Researcher: This site on a TfoX N-terminal domain-containing protein from Acidihalobacter mixes exposed aromatic rings and methionines with charged side chains. A binder has to cover the greasy parts without stranding charges away from water.

The target is: MAKPHPDSEFVAYVLELMQPLGPVRARRMFGGHGLFLDDRMFALIVHGTLYLKTDDQNRKAFERHGLPPFSYTARNRVVSIAYHQAPEDSLEDADAMRAWAQSARAASLRAAR

The starting minibinder is: DRVLRELLRGVREGNFERVFEEFRRLWRRRHGSDFPFDTPKQQRQFREFLRSLSEREFRSFYRDEIA

Modeller: Every structure and binding effect here is computed rather than measured.

Researcher: What does Phe46→His/Asp64→Val/Glu65→Gln do, in binder helices 3 and 4?

Modeller: It ranks far lower than the start, with no reliable pose. Originally, binder Phe46 lies against target Phe30, while Asp64 and Glu65 form salt bridges with target Arg40 and Lys53. Neutralizing both acids may hurt, but no substitution is isolated.

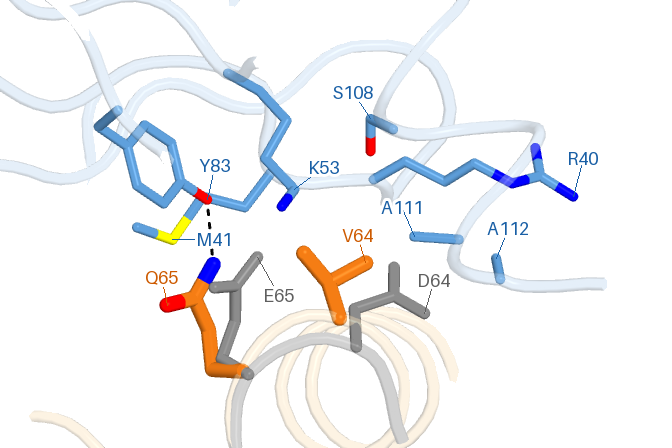
Glu65→Gln and Asp64→Val, with old side chains gray, new ones orange, and target residues including Arg40, Lys53 and Tyr83 blue. Throughout, dashed lines are the polar contacts of just the one model drawn; only those that persist from model to model count as bonds in the text.

Researcher: And Phe46→Leu/Arg56→Lys/Glu65→Ile, in the same helices?

Modeller: Predicted affinity is lower than the start's. Leu46 still meets target Phe30, but Lys56 lacks arginine's salt bridge to target Asp39. Ile65 touches target Met41 yet cannot bond to target Lys53 and Tyr83, which binder Asp64 picks up instead.

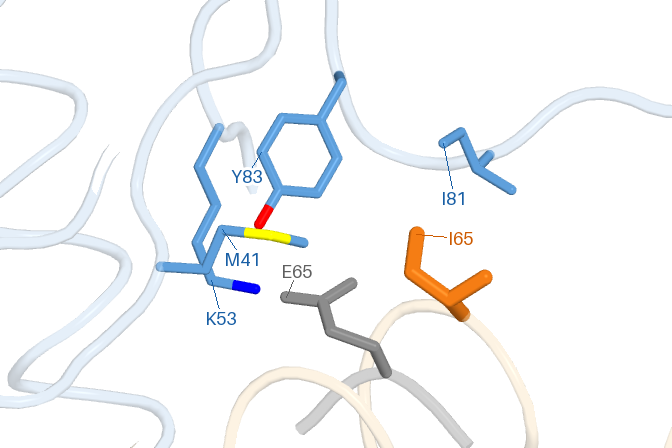
Glu65→Ile beside target Met41, Lys53 and Tyr83.

Researcher: What about Thr39→Ser/Gln45→Glu, in a loop and helix 3?

Modeller: This variant is predicted to bind better and becomes the running best. Position 39 has no steady contact either way, and 45 stays against target Phe30. Binder Asp34 gains packing with target Arg75. An added acid may suit this arginine-rich surface, though the contacts don't establish why.

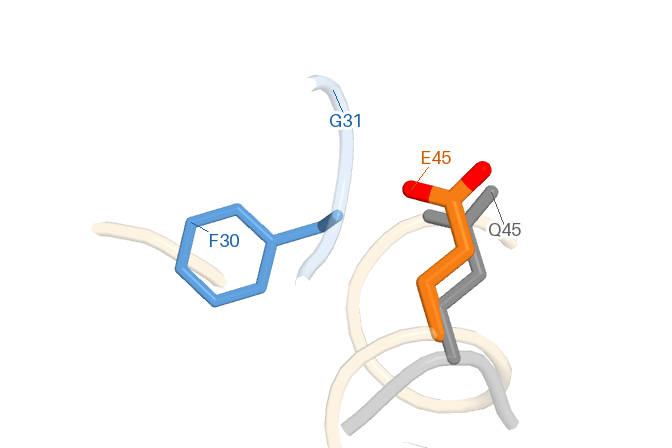
Gln45→Glu near target Phe30 and Gly31.

Researcher: With those carried forward, does Gly10→Leu in helix 1 matter?

Modeller: It ranks about the same and is not kept. Neither residue steadily touches the target. Elsewhere, binder Asp64 gains target Ala111 while binder Leu53 loses target Arg27.

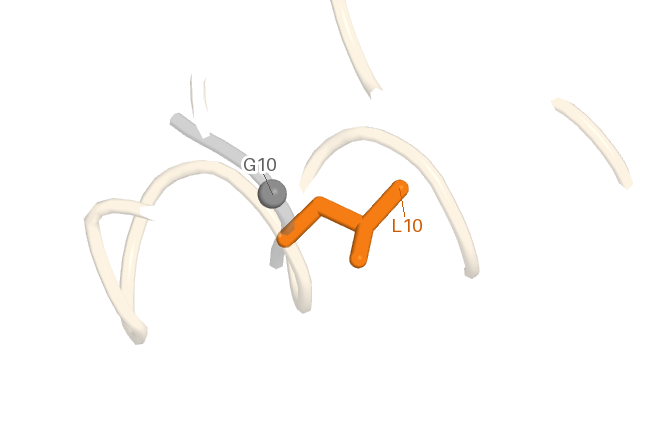
Gly10→Leu, with no target residue near enough to draw.

Researcher: How does Glu45→Arg/Ser60→Thr fare, in helices 3 and 4?

Modeller: It is less likely to bind, by the model. Arg45 still meets target Phe30, and Thr60 keeps serine's hydrogen bond to the backbone of target Asp39. The contacts explain little, but reversing a charge near target arginines could be unfavorable.

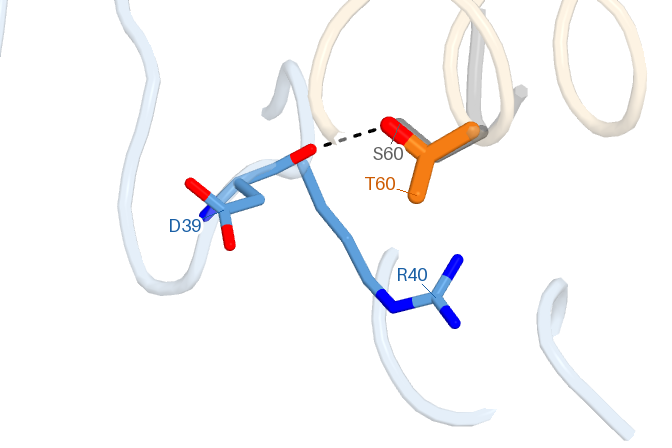
Ser60→Thr beside target Asp39 and Arg40.

Researcher: And Glu57→Lys/Asp64→Gly/Glu65→Lys, all in helix 4?

Modeller: Predicted affinity is far lower, and the binder cannot be placed with confidence. The original acids pair with target Arg27, Arg40 and Lys53, respectively. Lysines would probably repel those partners, and glycine may loosen the helix.

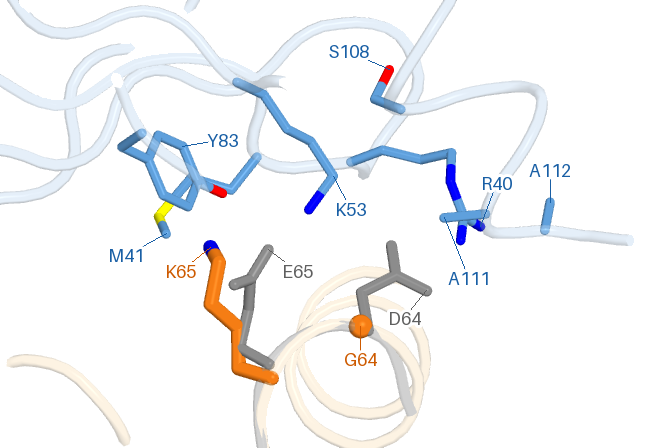
Glu65→Lys and Asp64→Gly laid onto the earlier pose, near target Arg40 and Lys53.

Researcher: What comes of Pro36→Val/Ser52→Asp/Glu65→Phe?

Modeller: It ranks far lower, and the pose shifts. In the binder's loop, Val36 loses proline's contact with target Tyr72. Asp52 in helix 3 makes a backbone hydrogen bond with target Arg27, which serine only grazes. Phe65 reaches target Met29, Met41 and Ile81, but that greasy contact replaces glutamate's polar bonds, possibly a poor trade.

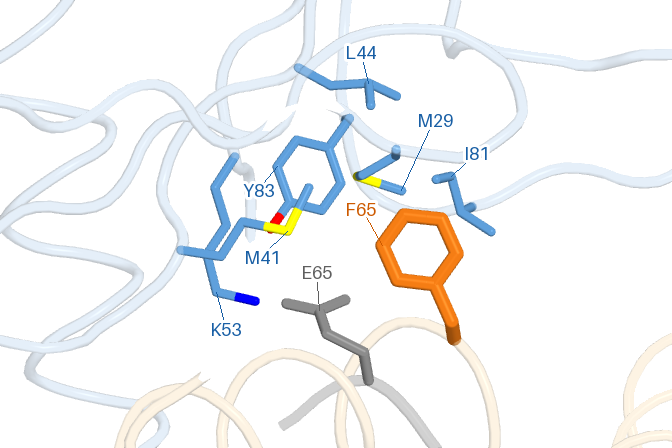
Glu65→Phe among target Met29, Met41, Lys53 and Ile81.

Researcher: What about His31→Tyr in helix 2?

Modeller: Predicted affinity is higher, so Tyr31 joins the running best. Histidine merely brushes a target strand, whereas tyrosine rests on its Val79 and Ile81 and makes a backbone hydrogen bond with target Arg77. The larger ring plausibly covers this hydrophobic patch better, outweighing contacts lost by binder Trp27 and Asp34.

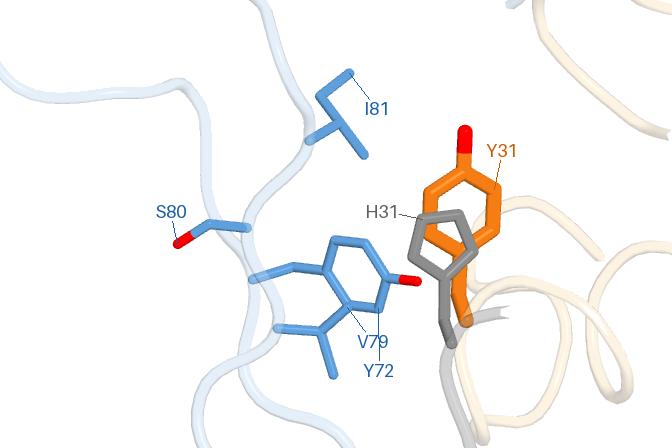
His31→Tyr beside target Val79, Ser80 and Ile81.

Researcher: And Pro36→Ile/Ser52→Trp, in the loop and helix 3?

Modeller: That pair is predicted to bind far worse. Position 36 moves from target Tyr72 to Phe30, and Trp52 leans on target Arg28. Binder Trp27 and Ser33 also lose contacts with Tyr72, so proline may help shape the loop around that ring.

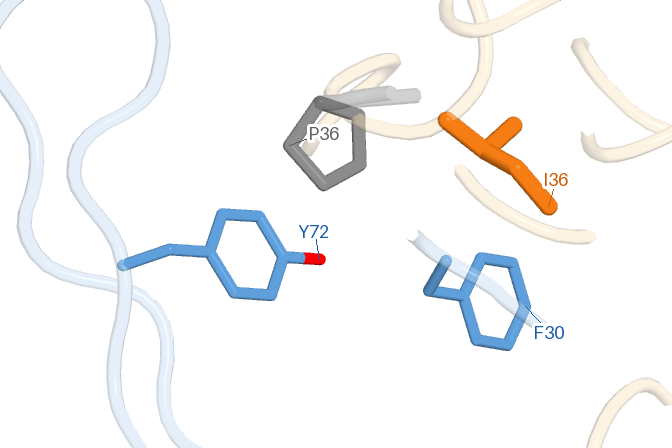
Pro36→Ile with target Phe30 and Tyr72.

Researcher: How does Ser33→His/Glu45→Gln/Glu48→Arg compare?

Modeller: It ranks lower. Loop residue 33 trades a hydrogen bond to target Tyr72 for contact with target Val79, and binder Trp27 loses Tyr72 too. Gln45 touches target Phe30, whereas Glu45 in the running best bonds to the backbone of target Gly31. Position 48 in helix 3 makes no steady contact, though the more positive charge may matter.

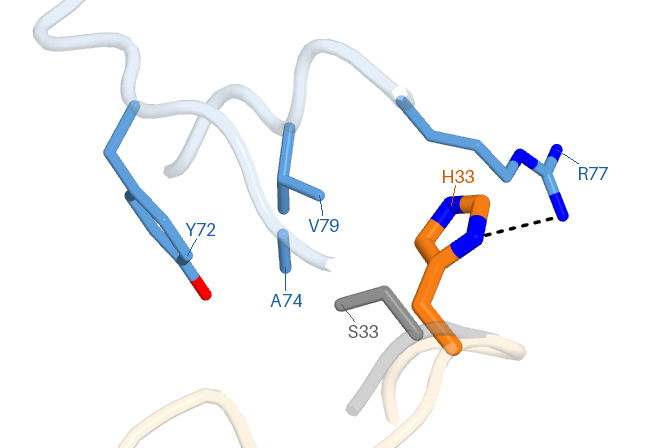
Ser33→His near target Tyr72 and Val79.

Researcher: What does Gly10→Leu/Leu26→Ala/Gln42→Phe do, across helices 1 to 3?

Modeller: By the model it is more likely to bind, and all three enter the running best. Phe42 packs against target Phe30, which glutamine hardly reaches, while positions 10 and 26 stay off the interface. Binder Phe35 gains packing and a backbone hydrogen bond with target Tyr72, as binder Ser33 loses its bond there. Pairing the phenyl rings is a plausible cause, but Phe42 is never tested alone.

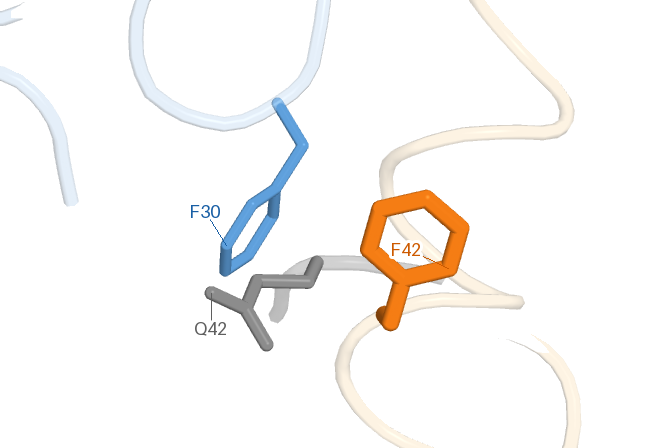
Gln42→Phe beside target Phe30.

Researcher: And Asp64→Glu, in helix 4?

Modeller: Predicted affinity is far lower. The salt bridge to target Arg40 survives, but the pose shifts and binder Phe35 loses its packing with target Tyr72 and Ala74. Perhaps the longer side chain keeps that bridge only by displacing the binder.

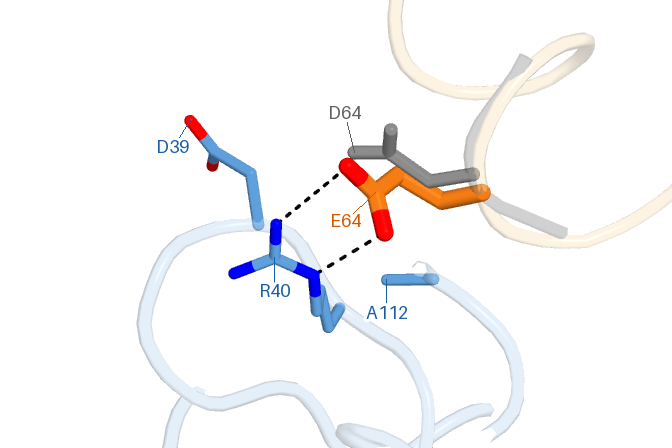
Asp64→Glu near target Asp39 and Arg40, with the old binder laid onto the new pose.

Researcher: What about Phe42→Leu/Phe61→Tyr, in helices 3 and 4?

Modeller: This ranks far lower. Leu42 still touches target Phe30, and Tyr61 keeps target Met41 while adding Met29, yet binder Phe35 lets go of target Tyr72 and Ala74. Either the missing ring or a hydroxyl among methionines could be responsible.

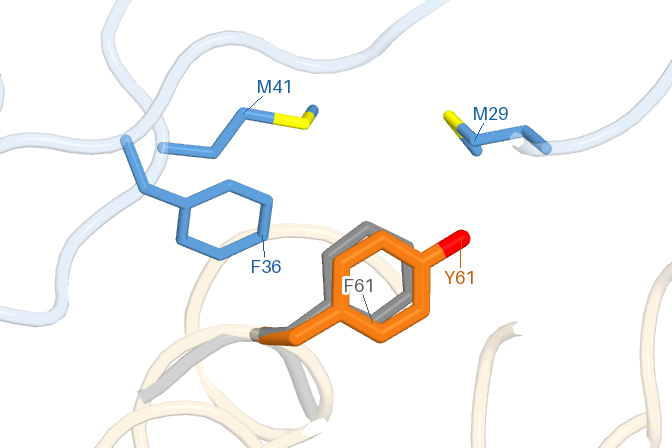
Phe61→Tyr with target Met29, Phe36 and Met41.

Researcher: And Tyr31→Asn/Phe49→Ile, in helices 2 and 3?

Modeller: The variant is predicted to bind far worse. Asn31 gives up target Val79 and Ile81. Phe49 spans target Arg27, Arg28, Met29 and Phe36, whereas isoleucine reaches only Met29 and Phe30. Both substitutions remove broad rings, which probably suit these strand surfaces.

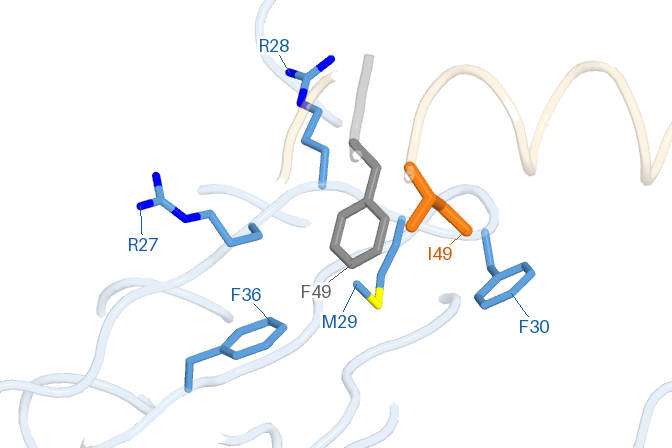
Phe49→Ile near target Arg27, Met29, Phe30 and Phe36.

Researcher: How does Phe49→Tyr/Asp64→Glu fare?

Modeller: It is far less likely to bind, by the model, and no dependable pose emerges. A hydroxyl might fit badly beside target Met29 and Phe36, but Asp64→Glu is very costly alone, so tyrosine cannot be judged separately.

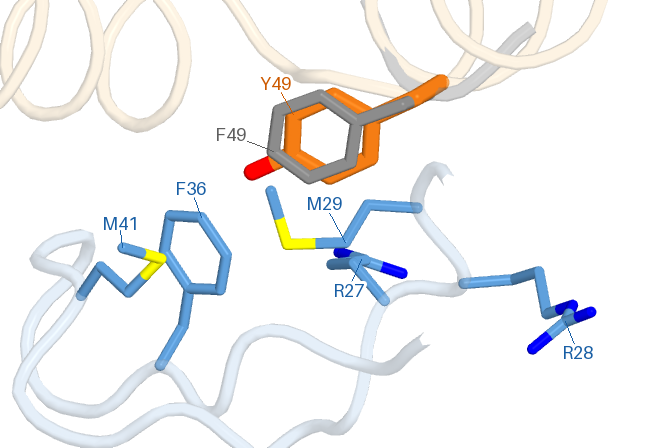
Phe49→Tyr laid onto the earlier pose, near target Arg27, Met29 and Phe36.

Researcher: What of Leu53→Ala/Glu65→His, in a loop and helix 4?

Modeller: Predicted affinity is lower. Binder Leu53 covers target Arg27 and Phe36, while alanine just skims Arg27. His65 retains target Met41 and the hydrogen bond to target Tyr83, but not the salt bridge to target Lys53. Both losses may contribute, despite new polar contacts from helix 3.

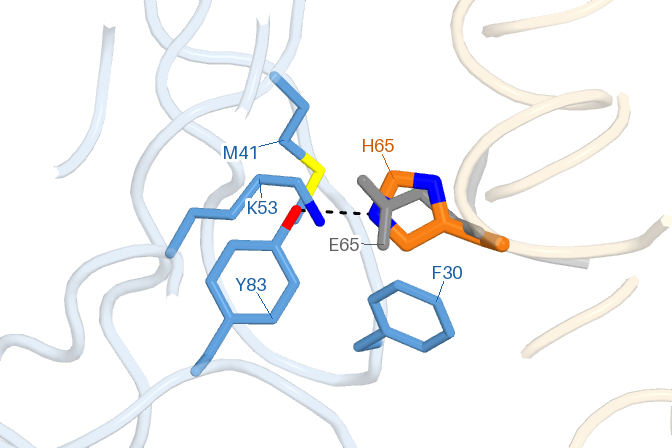
Glu65→His beside target Met41, Lys53 and Tyr83.

Researcher: And Tyr31→Ala/Phe35→Leu/Glu45→Asp?

Modeller: It ranks far lower, without a trustworthy pose. In the running best, Tyr31 covers target Val79 and Ile81, loop residue Phe35 covers target Tyr72 and Ala74, and Glu45 meets target Phe30. Shrinking all three probably strips away too much packing.

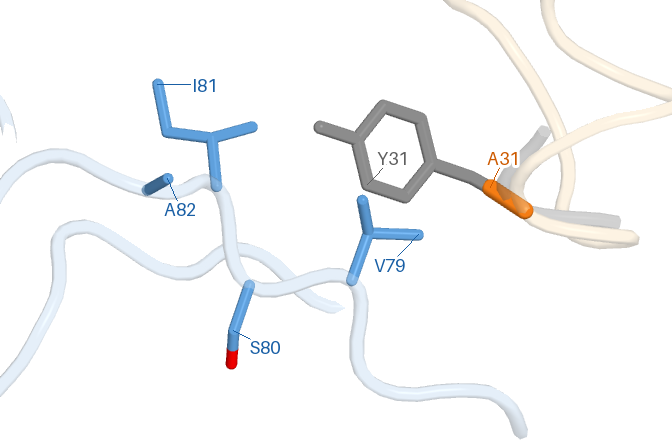
Tyr31→Ala laid onto the earlier pose, near target Val79 and Ile81.

Researcher: What does Glu57→Met/Ser60→Asp do in helix 4?

Modeller: It is predicted to bind far worse, and its placement is uncertain. Methionine cannot replace Glu57's salt bridge to target Arg27. Ser60 hydrogen-bonds to the backbone of target Asp39, so aspartate would likely lose that bond and bring like charges together.

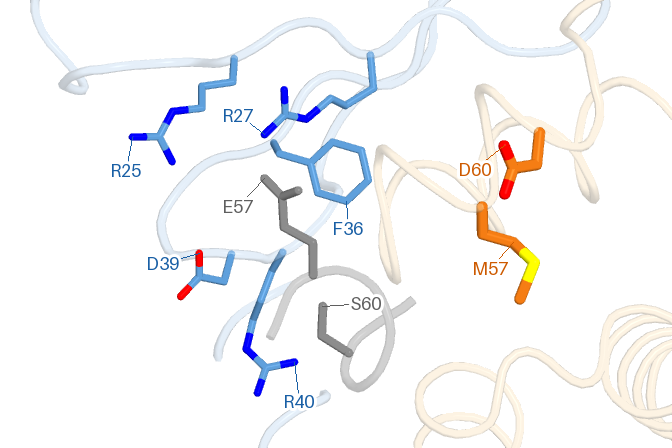
Glu57→Met and Ser60→Asp laid onto the earlier pose, near target Arg27, Asp39 and Arg40.

Researcher: And Phe49→Leu, in helix 3?

Modeller: Predicted affinity is far lower. Leucine keeps target Met29 but loses target Arg27, Arg28 and Phe36. Since this substitution stands alone, it suggests that hydrophobicity is not enough here, and that the ring's reach and flat face matter.

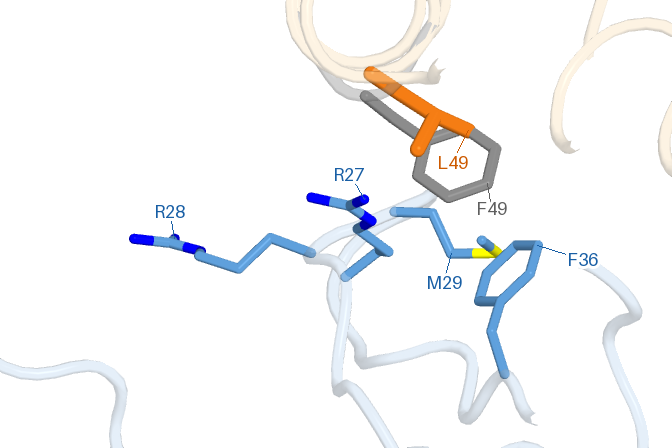
Phe49→Leu with target Arg27, Arg28, Met29 and Phe36.

Researcher: Which design is best overall?

Modeller: The one carrying Gly10→Leu/Leu26→Ala/His31→Tyr/Thr39→Ser/Gln42→Phe/Gln45→Glu. It ranks far higher than the start, with a confidently predicted interface.

Its sequence is: DRVLRELLRLVREGNFERVFEEFRRAWRRRYGSDFPFDSPKFQREFREFLRSLSEREFRSFYRDEIA

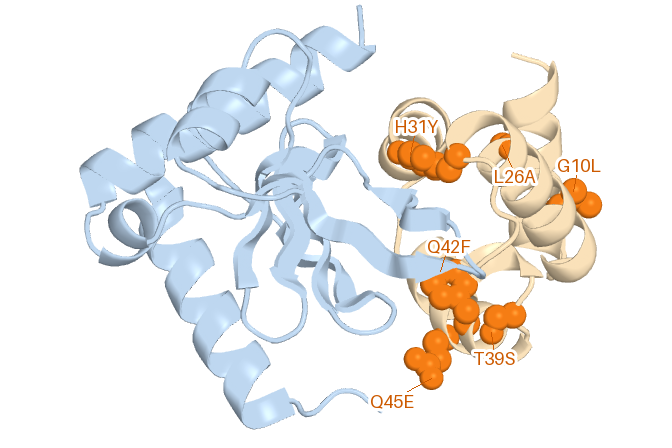
The final complex, with the target pale blue, the binder pale orange and side chains that differ from the start as orange spheres.

Researcher: So what does this target want from a binder?

Modeller: The predictions favor aromatic rings over its hydrophobic patches. The clearest cases are binder Phe49, against target Arg27, Met29 and Phe36, and Tyr31, against target Val79 and Ile81. Combined substitutions give weaker support to Phe42 on target Phe30, Phe35 and Pro36 around target Tyr72, Leu53 on target Phe36, and Phe61 on target Met41.

Around those patches they favor acids: binder Glu57, Asp64 and Glu65 facing target Arg27, Arg40 and Lys53, probably with glutamate at 45 and a small hydrogen-bond donor at 60. They argue against swapping the rings for smaller side chains, neutralizing or reversing those acids, and lengthening Asp64, even when its charge is preserved.